Engineer: The target is a histidine kinase from Enterobacteriaceae, possibly just one domain of it: MTTITLVNEKNSTGNPFSAHMLCEQRAIQEITYELLQSQQHVSNKDIIAKLIEKLETEKDVVQLDIYRNTLEAVLFQTPDDI

The starting design is a 79-residue minibinder: SPPPLKALIITFPDKNGREAMRATIYARFPSEAVERQAEELARREADEIERRYLLGSPSAWDAVMRMMLKVIRLIEAAQ

Co-folded model of the target and the binder:
């Protein structure tokens, strides 16, 4: 049964999976957390700006692909798919 | 003072009751009403994901990412 919990605390790690499947979701999670250390709220513009910054500095080809896919999702997200 | 930082944690079980997928959404919520709205949206999206996808598959992970972005937008719009 899917559970939903709201807590005051730092996130625990998720399950290990293939880098491609896990990393885009993790990127959103990590970027949001990072932004909330210095600002009260997070907007799509903030996430986009952070992703562009990471695309400019990241050297690992796999991680760059993750950031590109993540940026694409934020720019063109849709409520339904399939 | 600003509201505390919270984590909205969505956990999808495998067929053995262990964790198949997890999503965590960090936010400061402007009110308990927005907390309930975010939880309700997350519930609806998670139930849809469980119904439509093989949990752990690439398609399921893509749907989880879209859910996370929807919840983030709901919280932002409530600011």
């Amino acid at each position: 049964m899917t559970t939903i919990t709201l807590v005051n605390e730092k996130n625990s790690t998720g399950n290990p999976f293939s880098a491609h499947m896990l990393c885009e979701q993790r990127a959103i999670q990590e970027i949001t957390y990072e932004l909330l250390q210095s600002q009260q709220h997070v907007s799509n513009k903030d996430i986009i700006a952070k992703l562009i910054e990471k695309l400019e500095t990241e050297k690992d080809v796999v991680q760059l692909d993750i950031y590109r896919n993540t940026l694409e999702a934020v720019l063109f997200q849709t409520p339904d798919d399939i | 003072s600003p509201p505390p930082l919270k984590a909205l944690i969505i956990t999808f079980p495998d067929k053995n009751g262990r964790e198949a997928m997890r999503a965590t959404i960090y936010a400061r919520f402007p009110s308990e009403a927005v907390e309930r709205q975010a939880e309700e949206l997350a519930r609806r999206e998670a139930d849809e994901i469980e119904r439509r996808y093989l949990l752990g598959s690439p398609s399921a992970w893509d749907a989880v990412m879209r859910m996370m972005l929807k919840v983030i937008r709901l919280i932002e719009a409530a600011q």

Where does it sit?

Analyst: Its first strand pairs with the target's N-terminal strand, and its first helix lies alongside. Its second strand and second helix cover a helical surface that includes target Gln25, Ile28, Tyr33 and Ile47. All structures and binding changes here come from computer prediction, with no laboratory measurement.

Engineer: Take a mutant with asparagine in place of Pro13, methionine in place of Glu39 and histidine in place of Trp61. How does it fare?

Analyst: It is predicted to be beneficial and becomes the working design. Asn13 has the backbone NH that proline lacks and hydrogen-bonds to target Met1, extending the strand pairing. Met39, in the first helix, reaches target Ile4 as well as Leu6, a suitably nonpolar pair. His61, in the second helix, gives up target Met21 but touches His20 and hydrogen-bonds to Gln25. Any of these could contribute.

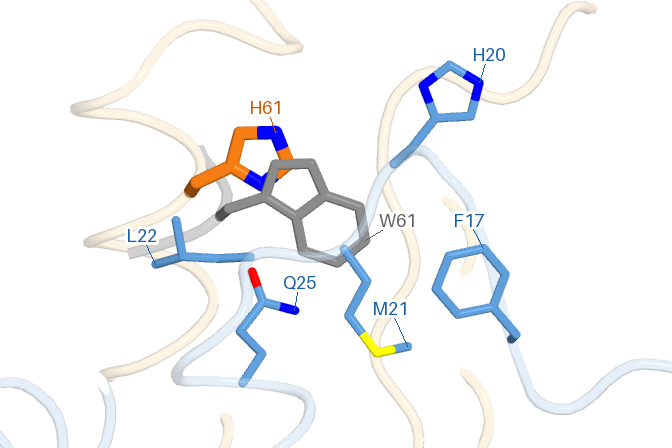
Histidine in place of Trp61 near target Met21, Leu22 and Gln25, with the old side chain gray, the new one orange and target residues blue. Only one of the repeated predictions is pictured each time, with dashes for its possible hydrogen bonds; the description keeps to bonds found in a majority of the models.

Engineer: What about leucine in place of Phe12, glutamate in place of Asn13 and serine in place of Tyr26?

Analyst: A large predicted loss, with no reliable placement of the binder. In the working design, Phe12 rests on target Thr2, Asn13 bonds to target Met1, and Tyr26, on the second strand, covers target Glu9, Gln29 and Tyr33. Serine is probably too small to fill that space, though the blame may be shared.

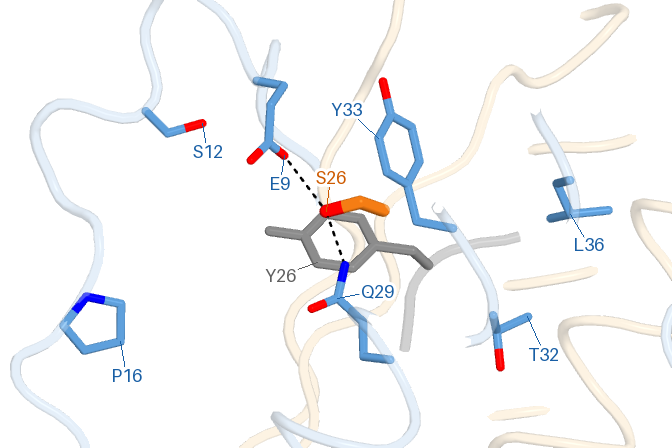
Serine in place of Tyr26, with target Glu9, Gln29 and Tyr33.

Engineer: And lysine in place of Ala27, with arginine in place of Lys70?

Analyst: That pair is predicted to be strongly deleterious, and the complex becomes uncertain. Ala27, on the second strand, only grazes target Leu36, as Lys70, on the second helix, does target Gln77. Such light contacts don't explain the result.

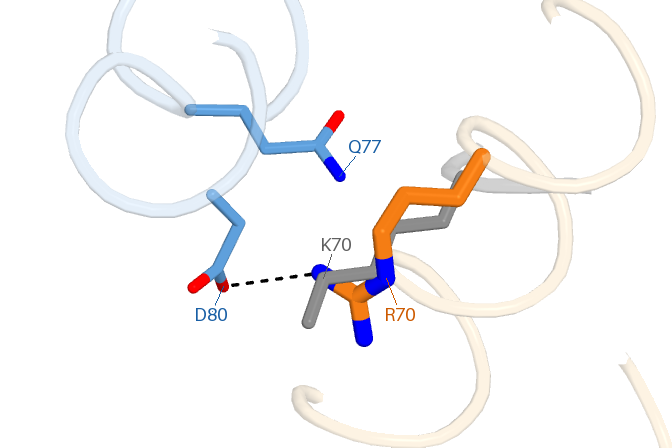
Arginine in place of Lys70, with target Gln77 and Asp80.

Engineer: In the second helix, how do tyrosine in place of Leu69 and lysine in place of Arg73 do?

Analyst: The predicted loss is large, and no dependable arrangement emerges. Leu69 sits among target Ile28, Ala73, Val74 and Gln77, while Arg73 leans on target Gln77 and Pro79. Tyrosine's hydroxyl may suit that mostly nonpolar patch poorly, but the lysine's effect can't be separated out.

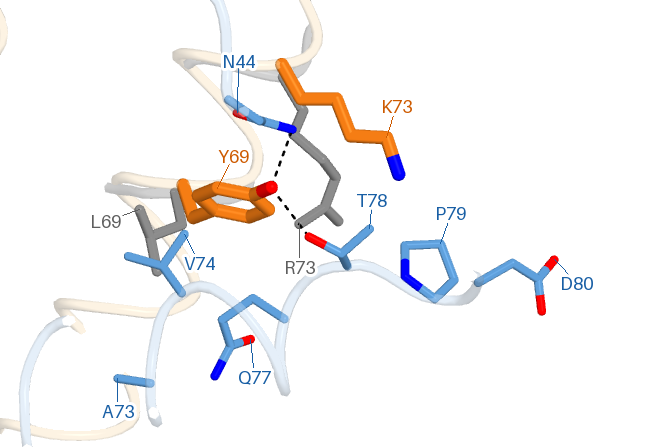
Tyrosine in place of Leu69 and lysine in place of Arg73, near target Val74, Gln77 and Pro79.

Engineer: On the first strand, what of asparagine in place of Leu8 and glutamate in place of Ile10?

Analyst: They are predicted to be highly deleterious together, leaving the binder's position unresolved. Leu8 normally meets target Leu6, and Ile10 meets target Ile4. Polar side chains are likely costly to bury between the paired strands.

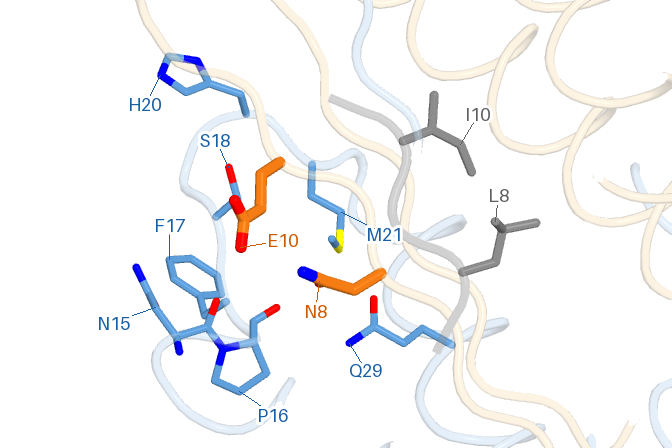
Asparagine in place of Leu8 and glutamate in place of Ile10, overlaid on the earlier pose, with target Phe17, Met21 and Gln29.

Engineer: Suppose we have proline in place of Ala23 and methionine in place of Arg73.

Analyst: That gives a predicted gain, and both replacements join the working design. Met73 keeps the arginine's contacts with target Gln77 and Pro79 and adds Asn44, so a charge seems unnecessary there. Pro23 brushes target Met21, Gln25 and Gln29, where alanine brushed only Gln25, and may stiffen its loop. Binder Thr24 gains a backbone hydrogen bond to target Gln29, although binder Arg22 and His61 lose bonds to target Gln25.

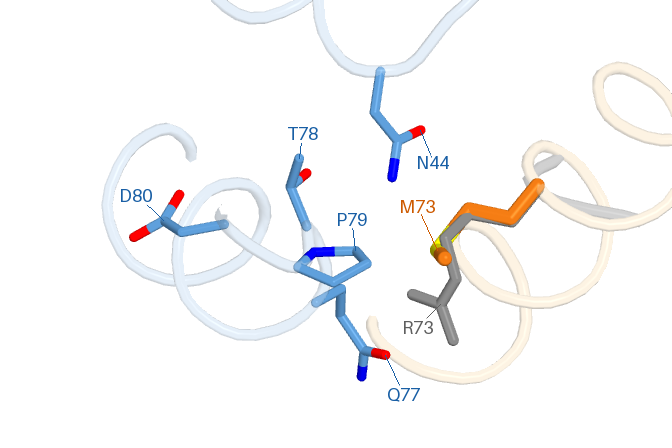
Methionine in place of Arg73, with target Asn44, Gln77 and Pro79.

Engineer: How about glutamine in place of Tyr26 and valine in place of Glu35?

Analyst: A large loss is predicted, with no trustworthy model of the complex. Glu35, in the first helix, lies against target Leu6, and valine is shorter and less comfortable in helices. Glutamine, like serine, lacks the ring that position 26 lays against target Gln29 and Tyr33, which may matter.

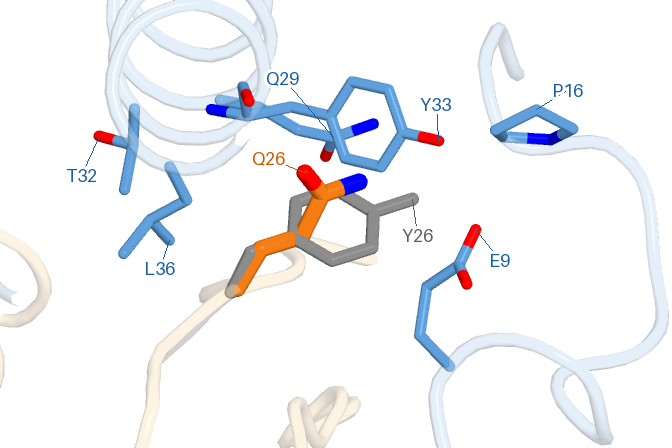
Glutamine in place of Tyr26, overlaid on the earlier pose, with target Glu9, Gln29 and Tyr33.

Engineer: What happens with arginine in place of Glu35 and aspartate in place of Gln79?

Analyst: This mutant is predicted to be strongly deleterious. Yet Arg35 still touches target Leu6, and Asp79, at the binder's C-terminus, still hydrogen-bonds to target His41. Binder Met39 and Ala46 slip away from target Ile4 and Thr2, hinting at a shifted first helix, but the contacts explain little of so big a drop.

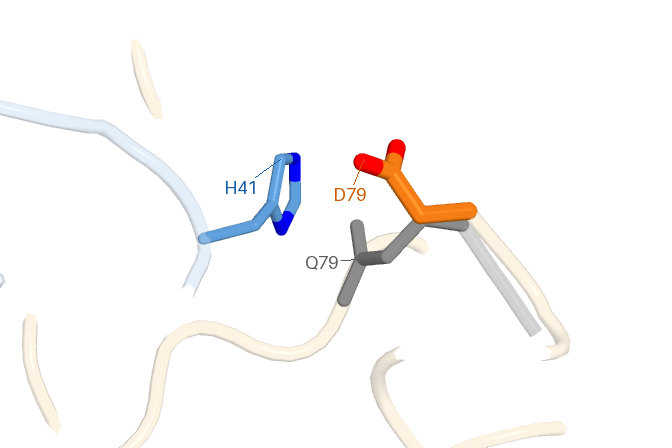
Aspartate in place of Gln79, with target His41.

Engineer: Consider valine in place of Leu5 and phenylalanine in place of Leu69.

Analyst: The pair is predicted to be beneficial and is carried forward. Phe69 meets the same target Ile28, Ala73, Val74 and Gln77, perhaps filling the patch better, and without tyrosine's hydroxyl. Val5, just before the first strand, loses target Tyr33 but keeps Leu36 and the backbone bond to Glu9. Binder Arg28 gains a bond to the backbone of target Gln40, while binder Met73 loses target Asn44. Neither replacement can take sole credit.

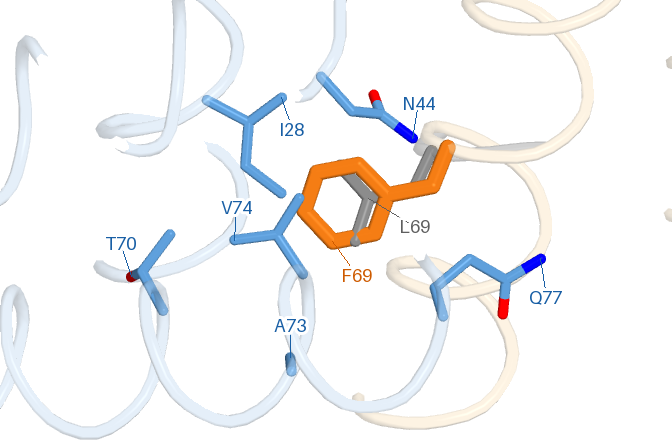
Phenylalanine in place of Leu69, with target Ile28, Ala73, Val74 and Gln77.

Engineer: What do histidine in place of Tyr26 and glutamate in place of Arg28 do?

Analyst: They bring a large predicted loss, and the binder finds no convincing position. Arg28, in a loop, donates hydrogen bonds to the backbone of target Leu36, Gln39 and Gln40, which glutamate cannot do. Tyr26 now also bonds to target Ser12, possibly beyond histidine's reach.

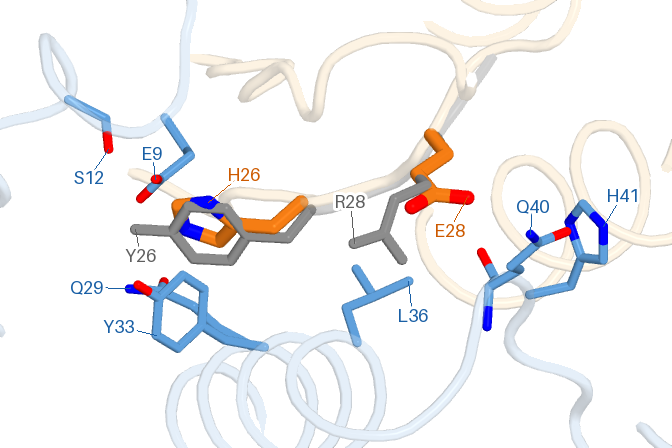
Histidine in place of Tyr26 and glutamate in place of Arg28, overlaid on the earlier pose, with target Ser12, Tyr33, Leu36 and Gln40.

Engineer: And phenylalanine in place of Ala7, asparagine in place of Glu50 and glutamine in place of Leu55?

Analyst: Together they are predicted to be very deleterious, with the docking left in doubt. Ala7 pairs through its backbone with target Val7, where a ring might crowd the strands. Glu50, in the first helix, hydrogen-bonds to target Met1 and Thr2, and shorter, neutral asparagine may not manage that. Leu55, in a loop, has no consistent target partner.

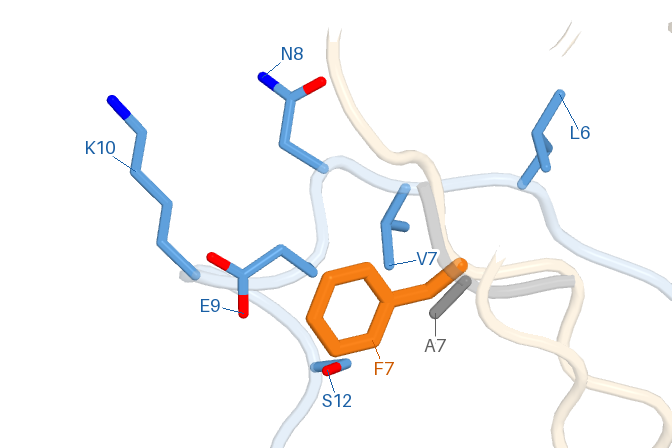
Phenylalanine in place of Ala7, overlaid on the earlier pose, with target Val7, Asn8 and Glu9.

Engineer: What about glutamate in place of Val5, methionine in place of Arg28 and lysine in place of Leu55?

Analyst: The result is a large predicted loss, without a credible bound structure. Glutamate would put a negative charge where Val5 touches target Glu9 and Leu36, and methionine cannot supply Arg28's hydrogen bonds. Either could hurt, as could an indirect effect of Lys55.

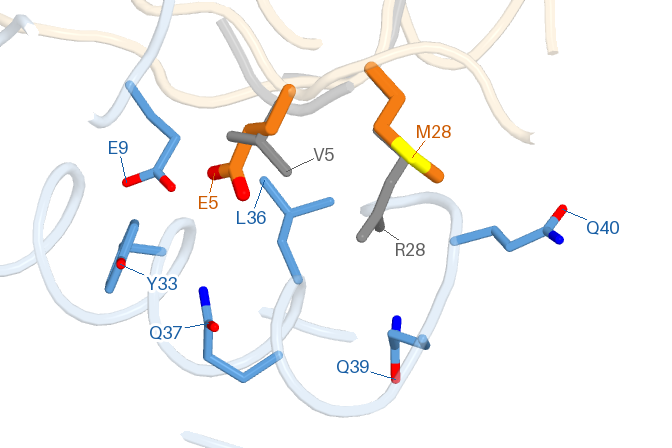
Glutamate in place of Val5 and methionine in place of Arg28, overlaid on the earlier pose, with target Glu9, Leu36 and Gln40.

Engineer: In the first helix, how do alanine in place of Arg43 and arginine in place of Glu50 fare?

Analyst: They are predicted to be strongly deleterious. Arg43 bonds to the backbone of target Thr2 and lies against Ile4, whereas alanine only skims Ile4. Arg50 just grazes target Thr2, losing glutamate's bonds to Met1 and Thr2. The helix apparently stops holding the start of the target's strand.

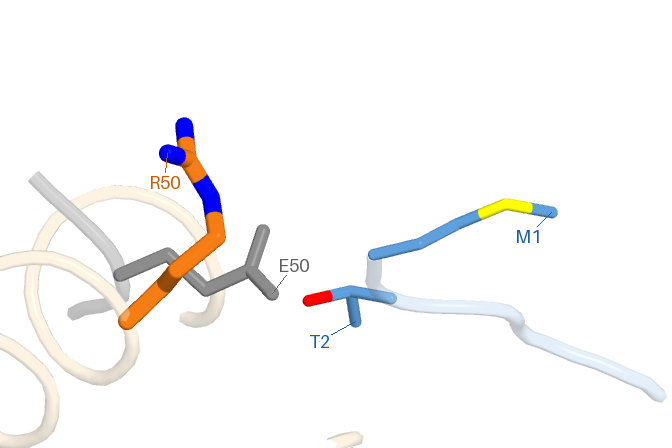
Arginine in place of Glu50, with target Met1 and Thr2.

Engineer: Take glutamate in place of Leu8 and leucine in place of Phe12.

Analyst: The predicted loss is severe, and the binder cannot be placed with confidence. Glutamate would bring a charge up against target Leu6, and leucine offers target Thr2 less surface than phenylalanine. This echoes the earlier mutants at both positions, though neither replacement is isolated.

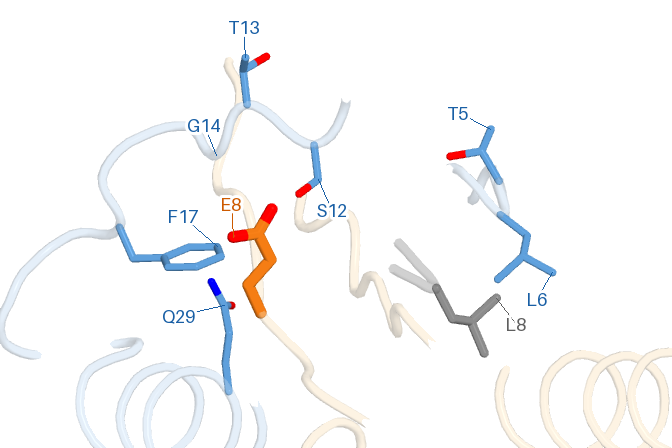
Glutamate in place of Leu8, overlaid on the earlier pose, with target Thr5, Leu6 and Phe17.

Engineer: What of glutamate in place of Arg43, tryptophan in place of His61 and glutamate in place of Phe69?

Analyst: That combination is predicted to be highly deleterious and yields no reliable complex. Glu43 cannot donate arginine's bond to target Thr2, and Glu69 would bury a charge near target Ile28 and Val74. His61 lies against target Glu24 and Gln25, but the starting design accommodates tryptophan there, so the glutamates are likelier causes.

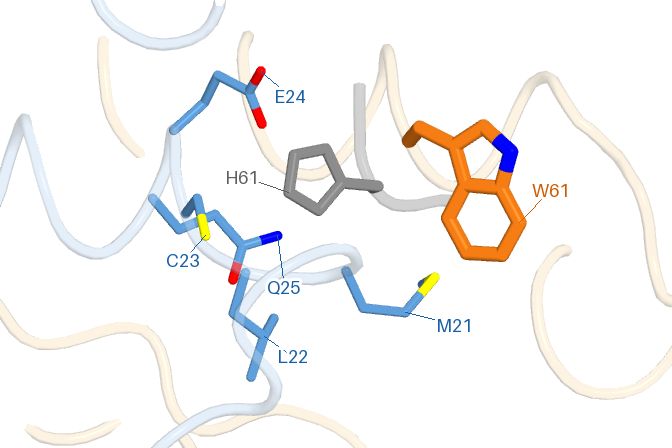
Tryptophan in place of His61, overlaid on the earlier pose, with target Leu22, Glu24 and Gln25.

Engineer: And tryptophan in place of Thr11, with leucine in place of Val64?

Analyst: A large predicted loss. Trp11 keeps the first strand's backbone bond to target Thr3 and adds side-chain contact with it. Leu64, in the second helix, only skims target Leu22 and Gln25, whereas valine sits against Gln25. Binder Glu50 also loses its bond to the backbone of target Thr2. These modest shifts don't fully explain the drop.

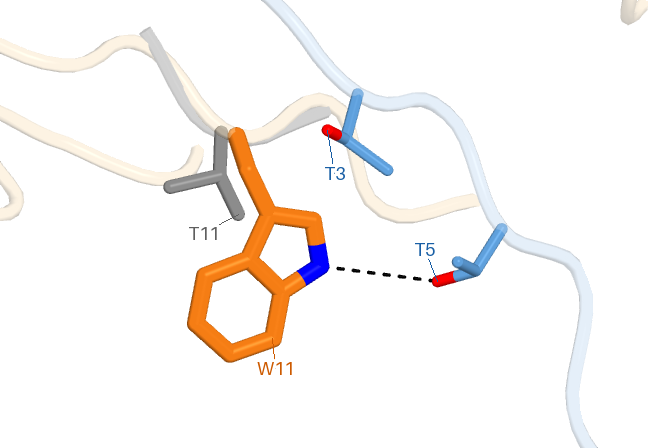
Tryptophan in place of Thr11, with target Thr3 and Thr5.

Engineer: How about leucine in place of Arg28 and methionine in place of Glu35?

Analyst: They are predicted to be strongly deleterious, and the binding mode becomes unclear. Methionine could plausibly keep Glu35's contact with target Leu6, but leucine cannot bond to the backbone of target Leu36, Gln39 and Gln40. Every mutant lacking Arg28 suggests those bonds matter, though each carries other changes.

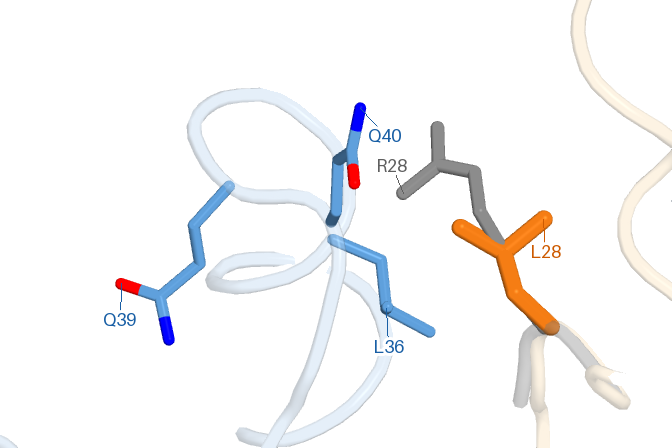
Leucine in place of Arg28, overlaid on the earlier pose, with target Leu36, Gln39 and Gln40.

Engineer: What follows from glycine in place of Asn13 and alanine in place of Ile72?

Analyst: A large loss is predicted. Gly13 keeps the backbone pairing with target Met1 but lacks asparagine's side-chain bond. Ile72, in the second helix, rests on target Ile47, while alanine makes no lasting contact. Binder His61 and Val64 also lose interactions with target Gln25, suggesting a loosened helix.

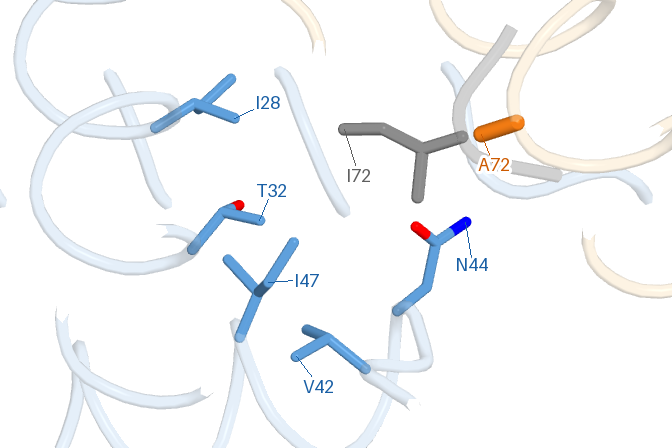
Alanine in place of Ile72, with target Ile28, Thr32 and Ile47.

Engineer: And leucine in place of Ile72, with aspartate in place of Glu76?

Analyst: That is predicted to be deleterious, though less drastically. Leu72 trades firm contact with target Ile47 for glancing ones with Ile28, Thr32, Asn44 and Ile47. Asp76, further along the helix, still touches target Ser43. Isoleucine's shape may therefore matter as well as its nonpolar character.

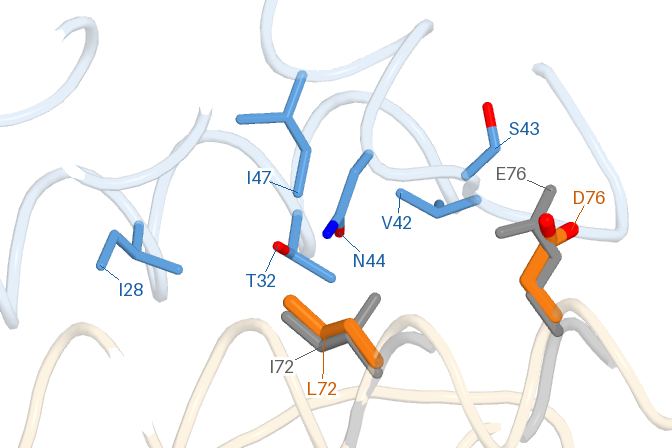
Leucine in place of Ile72 and aspartate in place of Glu76, with target Ser43, Asn44 and Ile47.

Engineer: Which design comes out best?

Analyst: The one carrying Val5, Asn13, Pro23, Met39, His61, Phe69 and Met73. It shows a large predicted gain over the start, with a confidently modelled interface: SPPPVKALIITFNDKNGREAMRPTIYARFPSEAVERQAMELARREADEIERRYLLGSPSAHDAVMRMMFKVIMLIEAAQ

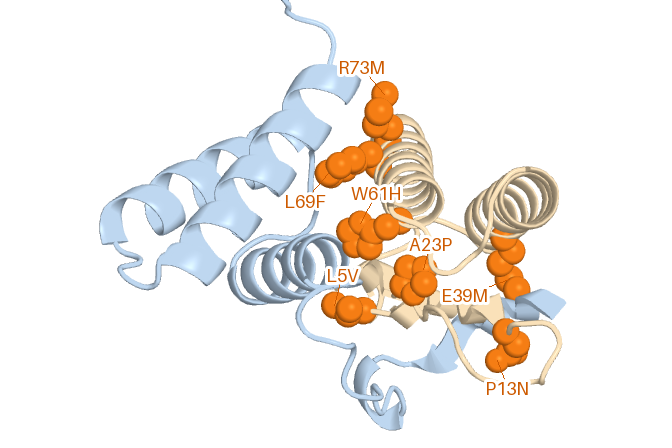
The final complex, with the target pale blue, the binder pale orange and side chains that differ from the start as orange spheres.

Engineer: So what does this target want from a binder?

Analyst: Since replacements come in groups, each preference is an inference. The predictions favor backbone pairing from binder Val5 to Asn13 along target Glu9 to Met1, with a small Ala7 and nonpolar Leu8, Ile10 and Phe12. Beside that strand, they favor Met39 against target Ile4 and Leu6, and Arg43 and Glu50 hydrogen-bonding to the target's first residues.

On the helical surface, they favor binder Tyr26 over target Gln29 and Tyr33, and binder Arg28 bonding to the backbone of target Leu36, Gln39 and Gln40. The second helix does best with Phe69 in the patch around target Ile28 and Val74, and Ile72 against target Ile47.

They disfavor polar or charged side chains at binder positions 5, 8, 10 and 69, smaller ones at 26 and 72, and giving up the hydrogen-bonding groups at 28, 43 and 50. Glu35 is also best kept, although its contacts don't show why.